Client: The target is 5-methylcytosine-specific restriction enzyme A from Bacillota, possibly just one domain: MPNKDDFLKEIQKLLNGAKSKGASYIDINSGEVHRSLGGYPGKKHAMPSCCDAMYELMKDNDEIISAPQSGKGASLTIRYYI

The starting nanobody, numbered sequentially along its chain: EVQLVESGGGLVQPGGSLRLSCAASGYTSSIIFMGWYRQAPGKGREFVAAIVGVSYITYADSVKGRFTISRDNSKNTVYLQMNSLRAEDTAVYYCAAFTKLNLSTFYWGQGTQVTVSS

The predicted pose of the binder on its target:
């Protein structure tokens, strides 16, 4: 099961990849990140840790594109500006 | 860290309106999520409305079109304007928040009672 540090590393990799391609932003979805590292979908998943990693890396000018009602769930999508 | 204080609850007739306030104090600049939950007697706590980040707003389906969440930029205060109130809106309303500095902790106010009865 991925932990918060695993999610942080994956999200940072995605941000670095977008930067190297010259993108002005990247939209990252929590469900897709957790699925790529494994253990989701499933009865035991670490989606709160994935969302915590996404919020931790969020900067003041980044945007919430969508969010679940609890604020932490598979529909969380953050636009990170590069 | 962060303290949340609700106000504005009371007794109102069906079809009436109330405005709830939630004042945040402490390290409020790190708040990412701020919103409202409610709990009727013998039921679980249910989501009502929230502001996520700067301006993303979401509502429970049961309150869409009747409730409006807003925020006072200079006072760290979130409001819930409740219109067209119904008996099923009767509950204790709780303000809730989490912060970037402590993502593992969901902060709660002590709640304010809303009773919709004729």
């Amino acid at each position: 099961m991925p932990n918060k540090d695993d999610f942080l590393k994956e999200i940072q990799k995605l941000l670095n990849g977008a930067k190297s391609k010259g993108a002005s932003y990247i939209d990252i979805n929590s469900g897709e990140v957790h699925r790529s590292l494994g253990g989701y979908p499933g009865k035991k998943h670490a989606m709160p840790s994935c969302c915590d990693a996404m919020y931790e890396l969020m900067k003041d000018n980044d945007e919430i594109i969508s969010a679940p009602q609890s604020g932490k769930g598979a529909s969380l999508t953050i636009r990170y500006y590069i | 860290e962060v303290q949340l204080v609700e106000s504005g609850g009371g007794l109102v007739q069906p079809g009436g309106s109330l405005r709830l306030s939630c004042a945040a104090s402490g390290y409020t600049s790190s708040i990412i999520f701020m919103g409202w939950y409610r709990q009727a007697p013998g039921k679980g706590r249910e989501f009502v409305a929230a502001i996520v980040g700067v301006s993303y707003i979401t509502y429970a389906d049961s309150v869409k079109g009747r409730f409006t969440i807003s925020r006072d930029n200079s006072k760290n205060t979130v409001y819930l304007q409740m219109n067209s109130l119904r008996a099923e809106d009767t509950a204790v309303y709780y303000c809730a928040a989490f912060t970037k500095l402590n993502l593992s902790t969901f902060y709660w106010g002590q709640g304010t009672q809303v009773t919709v009865s004729s």

Consultant: All structures and binding effects here are computed predictions, not measurements.

Client: Is the F106K candidate predicted to hold onto the target as well as before?

Consultant: No, it holds on less well. Binder F106, in CDR3, only grazes target S70. Lysine hydrogen-bonds to the backbone of target K59, but with the nanobody docked differently, so that bond is no simple addition to the old interface.

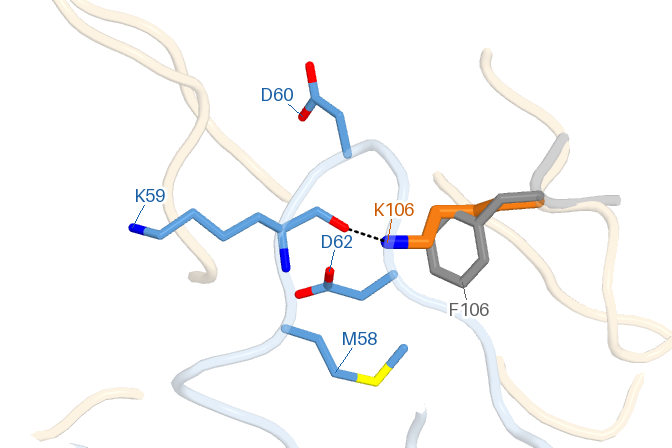
F106K near target M58, K59, D60 and D62, with the old binder laid onto the new pose (old side chain gray, new orange, target blue). The close-ups each come from a single predicted structure, whose polar contacts are dashed; the text goes by what most predictions agree on, which may be fewer bonds.

Client: Tag the candidate with F33L and Y56S: better, worse or tie?

Consultant: Predicted far worse. In the parent, our running best, F33 in CDR1 rests against target S70 and G71, while Y56 in CDR2 lies along target I64 through A67. With both rings gone, no reliable docking emerges, and the blame could lie with either replacement.

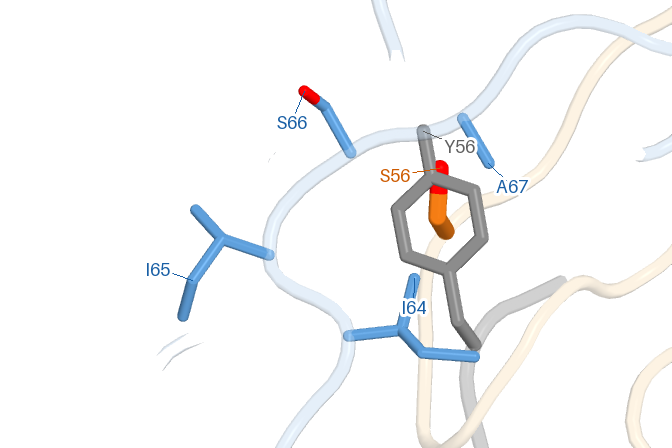
Y56S beside target I64, I65, S66 and A67.

Client: Does F33L alone improve recognition?

Consultant: No, predicted recognition worsens. Leucine only brushes target S70 and G71. Glycine leaves the backbone exposed, and a flat ring probably covers it better than a branched chain. The milder loss suggests that Y56S adds damage in the pair.

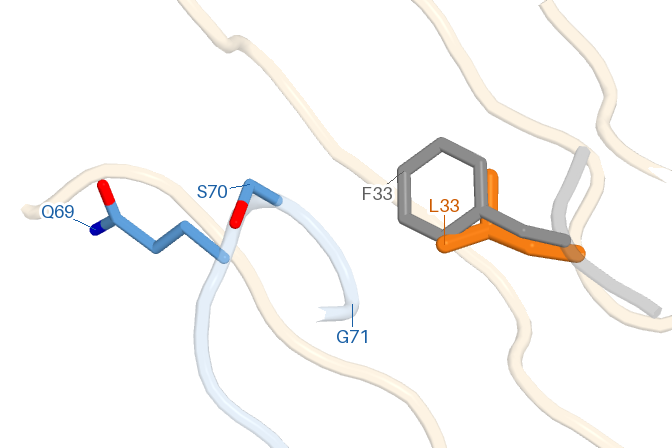
F33L beside target Q69, S70 and G71.

Client: Does L103Q keep the parent's grip?

Consultant: No, the modelled grip weakens. Binder L103, in CDR3, nestles against the target helix at D52, Y55 and E56, and its backbone hydrogen-bonds to target K72. Glutamine keeps that bond and adds one to the D52 backbone, but loses Y55 and E56. Although binder V52 now reaches Y55, the gains apparently cannot replace leucine's nonpolar fit.

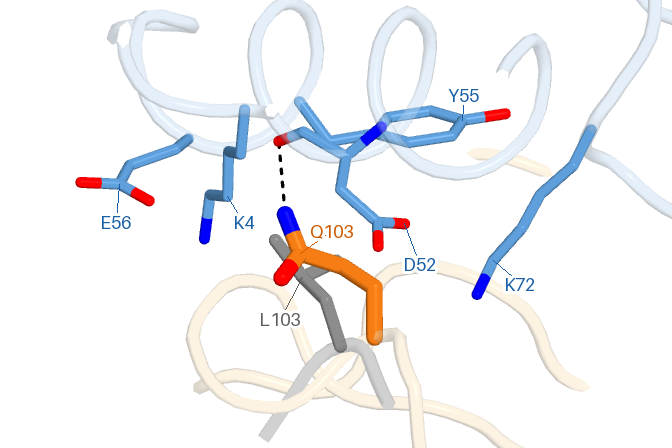
L103Q among target K4, D52, Y55, E56 and K72.

Client: Better, worse or tie for V52F?

Consultant: Far worse, by prediction. Binder V52, in CDR2, fits against target I64 and A67. Phenylalanine leaves no dependable binding mode, perhaps because the ring is too large for that space.

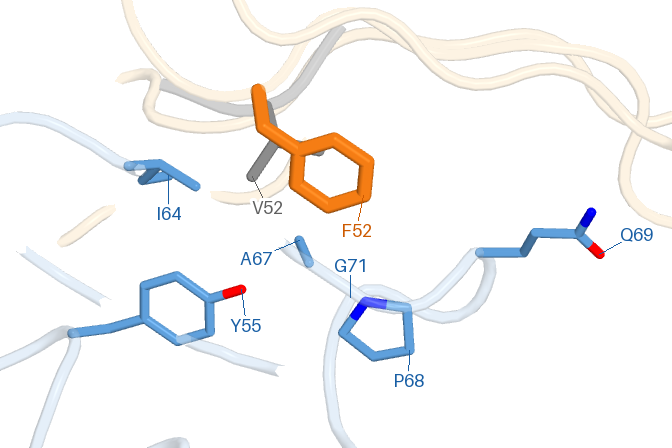
V52F among target Y55, I64, A67, P68, Q69 and G71.

Client: Is the target recognized better with L103M?

Consultant: No, computed recognition declines. Methionine retains target D52, Y55 and the backbone bond to K72 but, like glutamine, loses E56. Being hydrophobic seems insufficient here; leucine's branched shape may matter too.

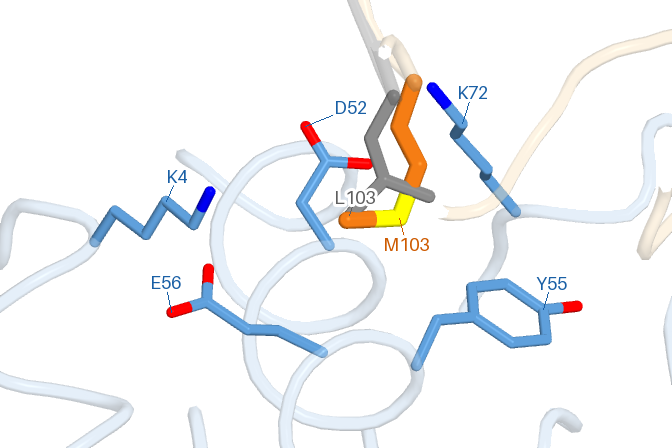
L103M among target K4, D52, Y55, E56 and K72.

Client: Does G53E hold on as well as the parent?

Consultant: No, its predicted hold is far poorer. Binder G53, in CDR2, just skims target I64, and glutamate yields no trustworthy complex. A side chain may crowd this spot or strain a loop that relies on glycine's flexibility.

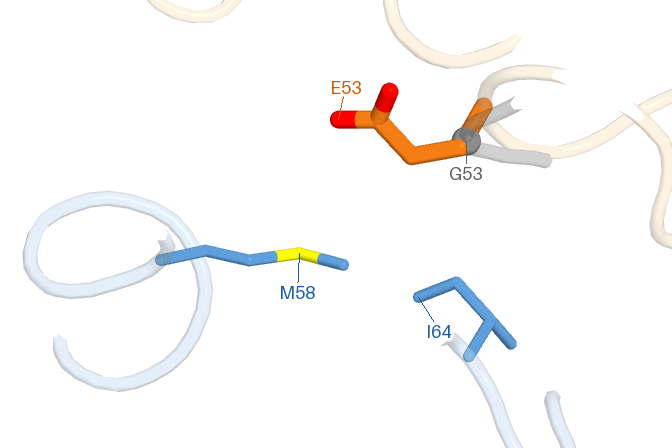
G53E near target M58 and I64.

Client: How would you tag Y56E?

Consultant: Far worse in the predictions. Binder Y56 covers target I64, I65, S66 and A67, a strand and the start of a loop. With glutamate the docking becomes uncertain, plausibly because a narrow, charged side chain cannot substitute for that broad ring.

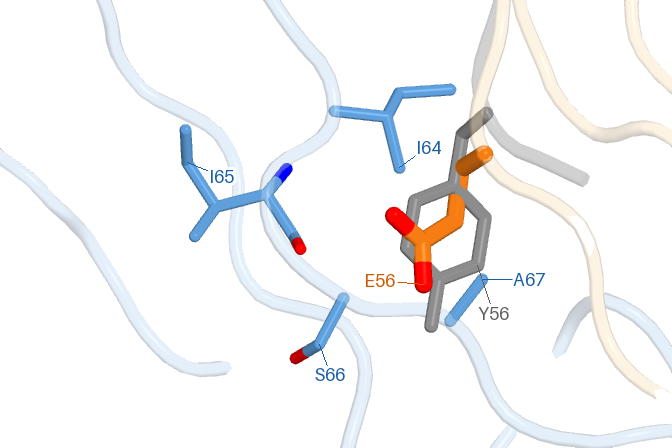
Y56E along target I64, I65, S66 and A67.

Client: Does F106M confer improved recognition?

Consultant: Yes, predicted recognition improves, and this becomes the parent. Methionine gives up the faint touch on target S70 and makes no lasting contact itself, while binder V52 gains target Y55. The benefit may be indirect, but the contacts do not settle why methionine helps where lysine hurts.

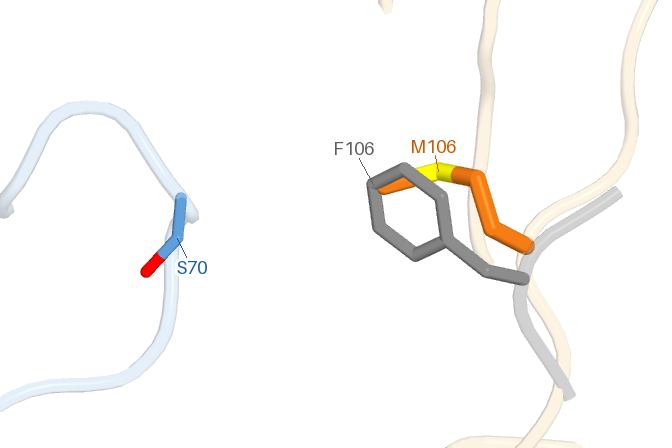
F106M near target S70.

Client: With F33P and Y56T, is the hold maintained?

Consultant: No, it is expected to be far weaker. The rings facing target S70 and G71 and target I64 through A67 both disappear, and no convincing complex remains. Proline also restricts the backbone, though its share of the damage is unknown.

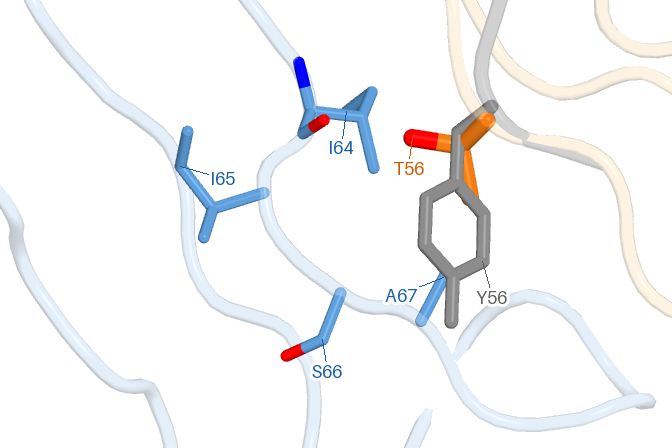
Y56T beside target I64 through A67, with the variant laid onto the parent's pose.

Client: Which tag does F98S get?

Consultant: Predicted far worse. Binder F98, in CDR3, spans target Y55, G71 and K72, linking the helix to the loop. Serine gives no reliable docking and is probably too small to fill that gap.

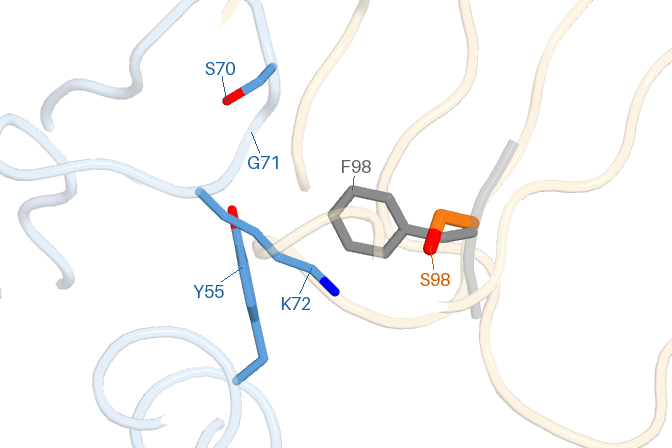
F98S near target Y55, S70, G71 and K72, with the variant laid onto the parent's pose.

Client: Do V54R and N102R together improve recognition?

Consultant: Yes, modelled recognition improves, and both enter the parent. Neither original residue makes a stable contact. Binder R54, in CDR2, now forms a salt bridge with target E63, leans on N61 and hydrogen-bonds to the backbones of D60 and N61. Binder R102, in CDR3, still has no steady partner. Arginine suits that acidic stretch, but neither replacement is tried alone, so the credit stays with the pair.

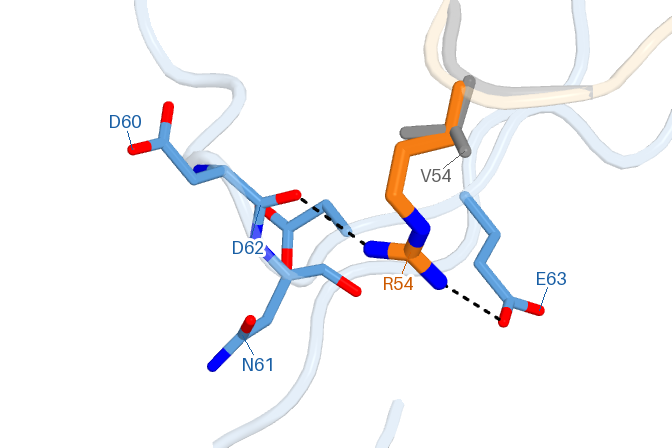
V54R near target D60, N61, D62 and E63.

Client: Does I32V hold on as well as before?

Consultant: Yes, about as well by prediction, and the parent keeps I32. Both side chains at this CDR1 position touch target Y55, so isoleucine's extra carbon seems dispensable.

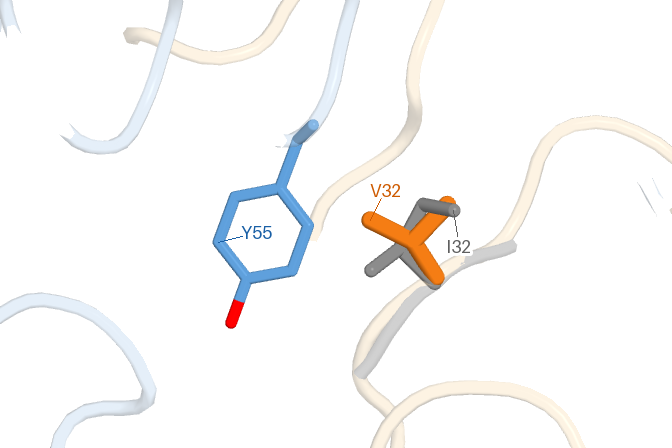
I32V beside target Y55.

Client: And the tag for F33Y?

Consultant: Predicted far better, making it the new parent. Tyrosine keeps the ring against target S70 and G71, adds contact with Q69 and hydrogen-bonds to the Q69 backbone. Its hydroxyl likely supplies a polar anchor while preserving the coverage that leucine loses.

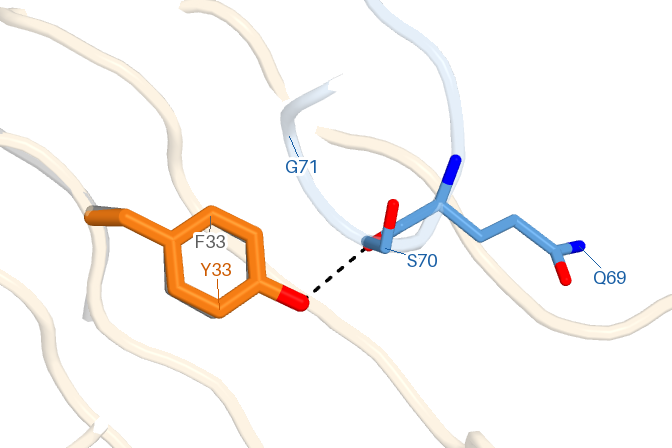
F33Y beside target Q69, S70 and G71.

Client: Does recognition improve with G53D and F98L?

Consultant: No, computed recognition falls sharply. Binder D53 contacts target M58 and I64, putting a charge against nonpolar side chains. Binder L98 keeps target K72 but loses Y55 and G71, and binder K100 loses its hydrogen bond to the target E56 backbone. Either replacement could be costly.

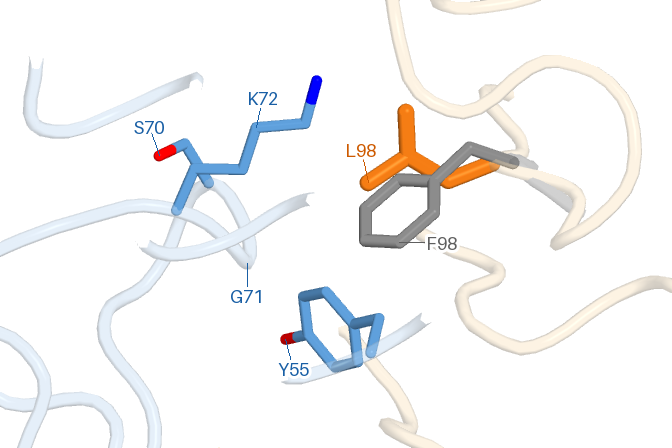
F98L near target Y55, S70, G71 and K72.

Client: Does the candidate with Y56F and F98R hold on as firmly as the parent?

Consultant: No, less firmly in the model. Binder F56 retains contact with target I64 through A67. Binder R98 hydrogen-bonds to the target S70 backbone, but abandons Y55 and G71 and brings its positive charge close to K72. Binder L103 also loses target E56. The contacts point toward F98R, though the pair cannot clear Y56F.

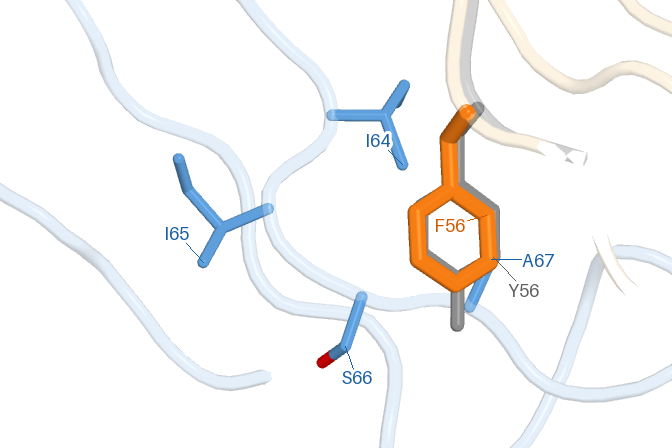
Y56F along target I64, I65, S66 and A67.

Client: Better, worse or tie for V52A with K100G?

Consultant: Predicted far worse. Binder V52 touches target Y55, I64 and A67, whereas alanine only grazes I64. Binder K100, in CDR3, lies against target E56 and hydrogen-bonds to the E56 and M58 backbones; glycine merely brushes Y55 and E56. Binder R102 gains contact with target E56 and a backbone bond to K4, but binder L103 loses D52, Y55 and E56. CDR3 apparently shifts, with neither replacement isolated as the cause.

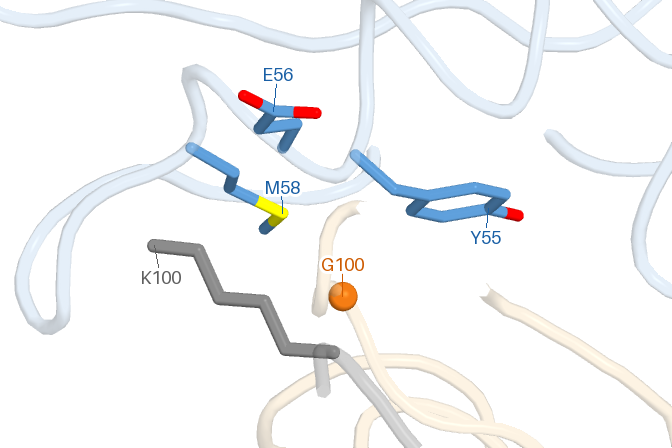
K100G near target Y55, E56 and M58.

Client: Do G53V and Y56E confer improved recognition?

Consultant: No, predicted recognition is far poorer. Binder V53, like glycine, hardly reaches target I64. Binder E56 trades the ring's coverage of target I64 through A67 for a hydrogen bond to the A67 backbone. That echoes Y56E alone and leaves valine's effect unclear.

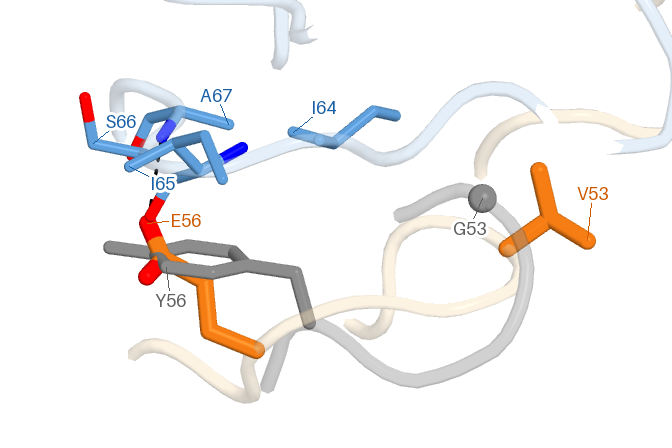
Y56E and G53V near target I64, I65, S66 and A67.

Client: Which design comes out best overall?

Consultant: The one carrying F33Y, V54R, N102R and F106M. It is predicted to bind far better than the start, with a confidently modelled interface: EVQLVESGGGLVQPGGSLRLSCAASGYTSSIIYMGWYRQAPGKGREFVAAIVGRSYITYADSVKGRFTISRDNSKNTVYLQMNSLRAEDTAVYYCAAFTKLRLSTMYWGQGTQVTVSS

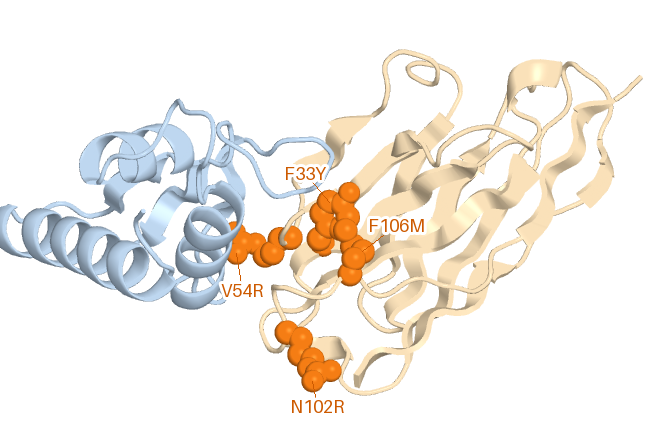
The final complex, target pale blue and binder pale orange, with side chains that differ from the start as orange spheres.

Client: What does this target want from a binder?

Consultant: The predictions favor aromatic rings at three binder positions: tyrosine at 33 for target Q69 through G71, tyrosine at 56 along I64 through A67, and phenylalanine at 98 between Y55, G71 and K72. Framework F47 also meets target Q69, though it is never varied.

Around target Y55, they favor branched nonpolar binder residues: V52, L103, and isoleucine or valine at 32. Binder K100 supplies hydrogen bonds to the target backbone at E56 and M58. Binder R54, favored together with R102, pairs with target E63 and, in the final model, bonds to the backbones of D60 and D62.

They also favor keeping glycine at binder position 53, and methionine over phenylalanine or lysine at 106. They disfavor shrinking the three rings, a bulky ring at 52, acidic residues at 53 or 56, and probably positive charge beside target K72. Above all, avoid trading a broad contact for a hydrogen bond: the largest predicted gain adds the bond and keeps the ring.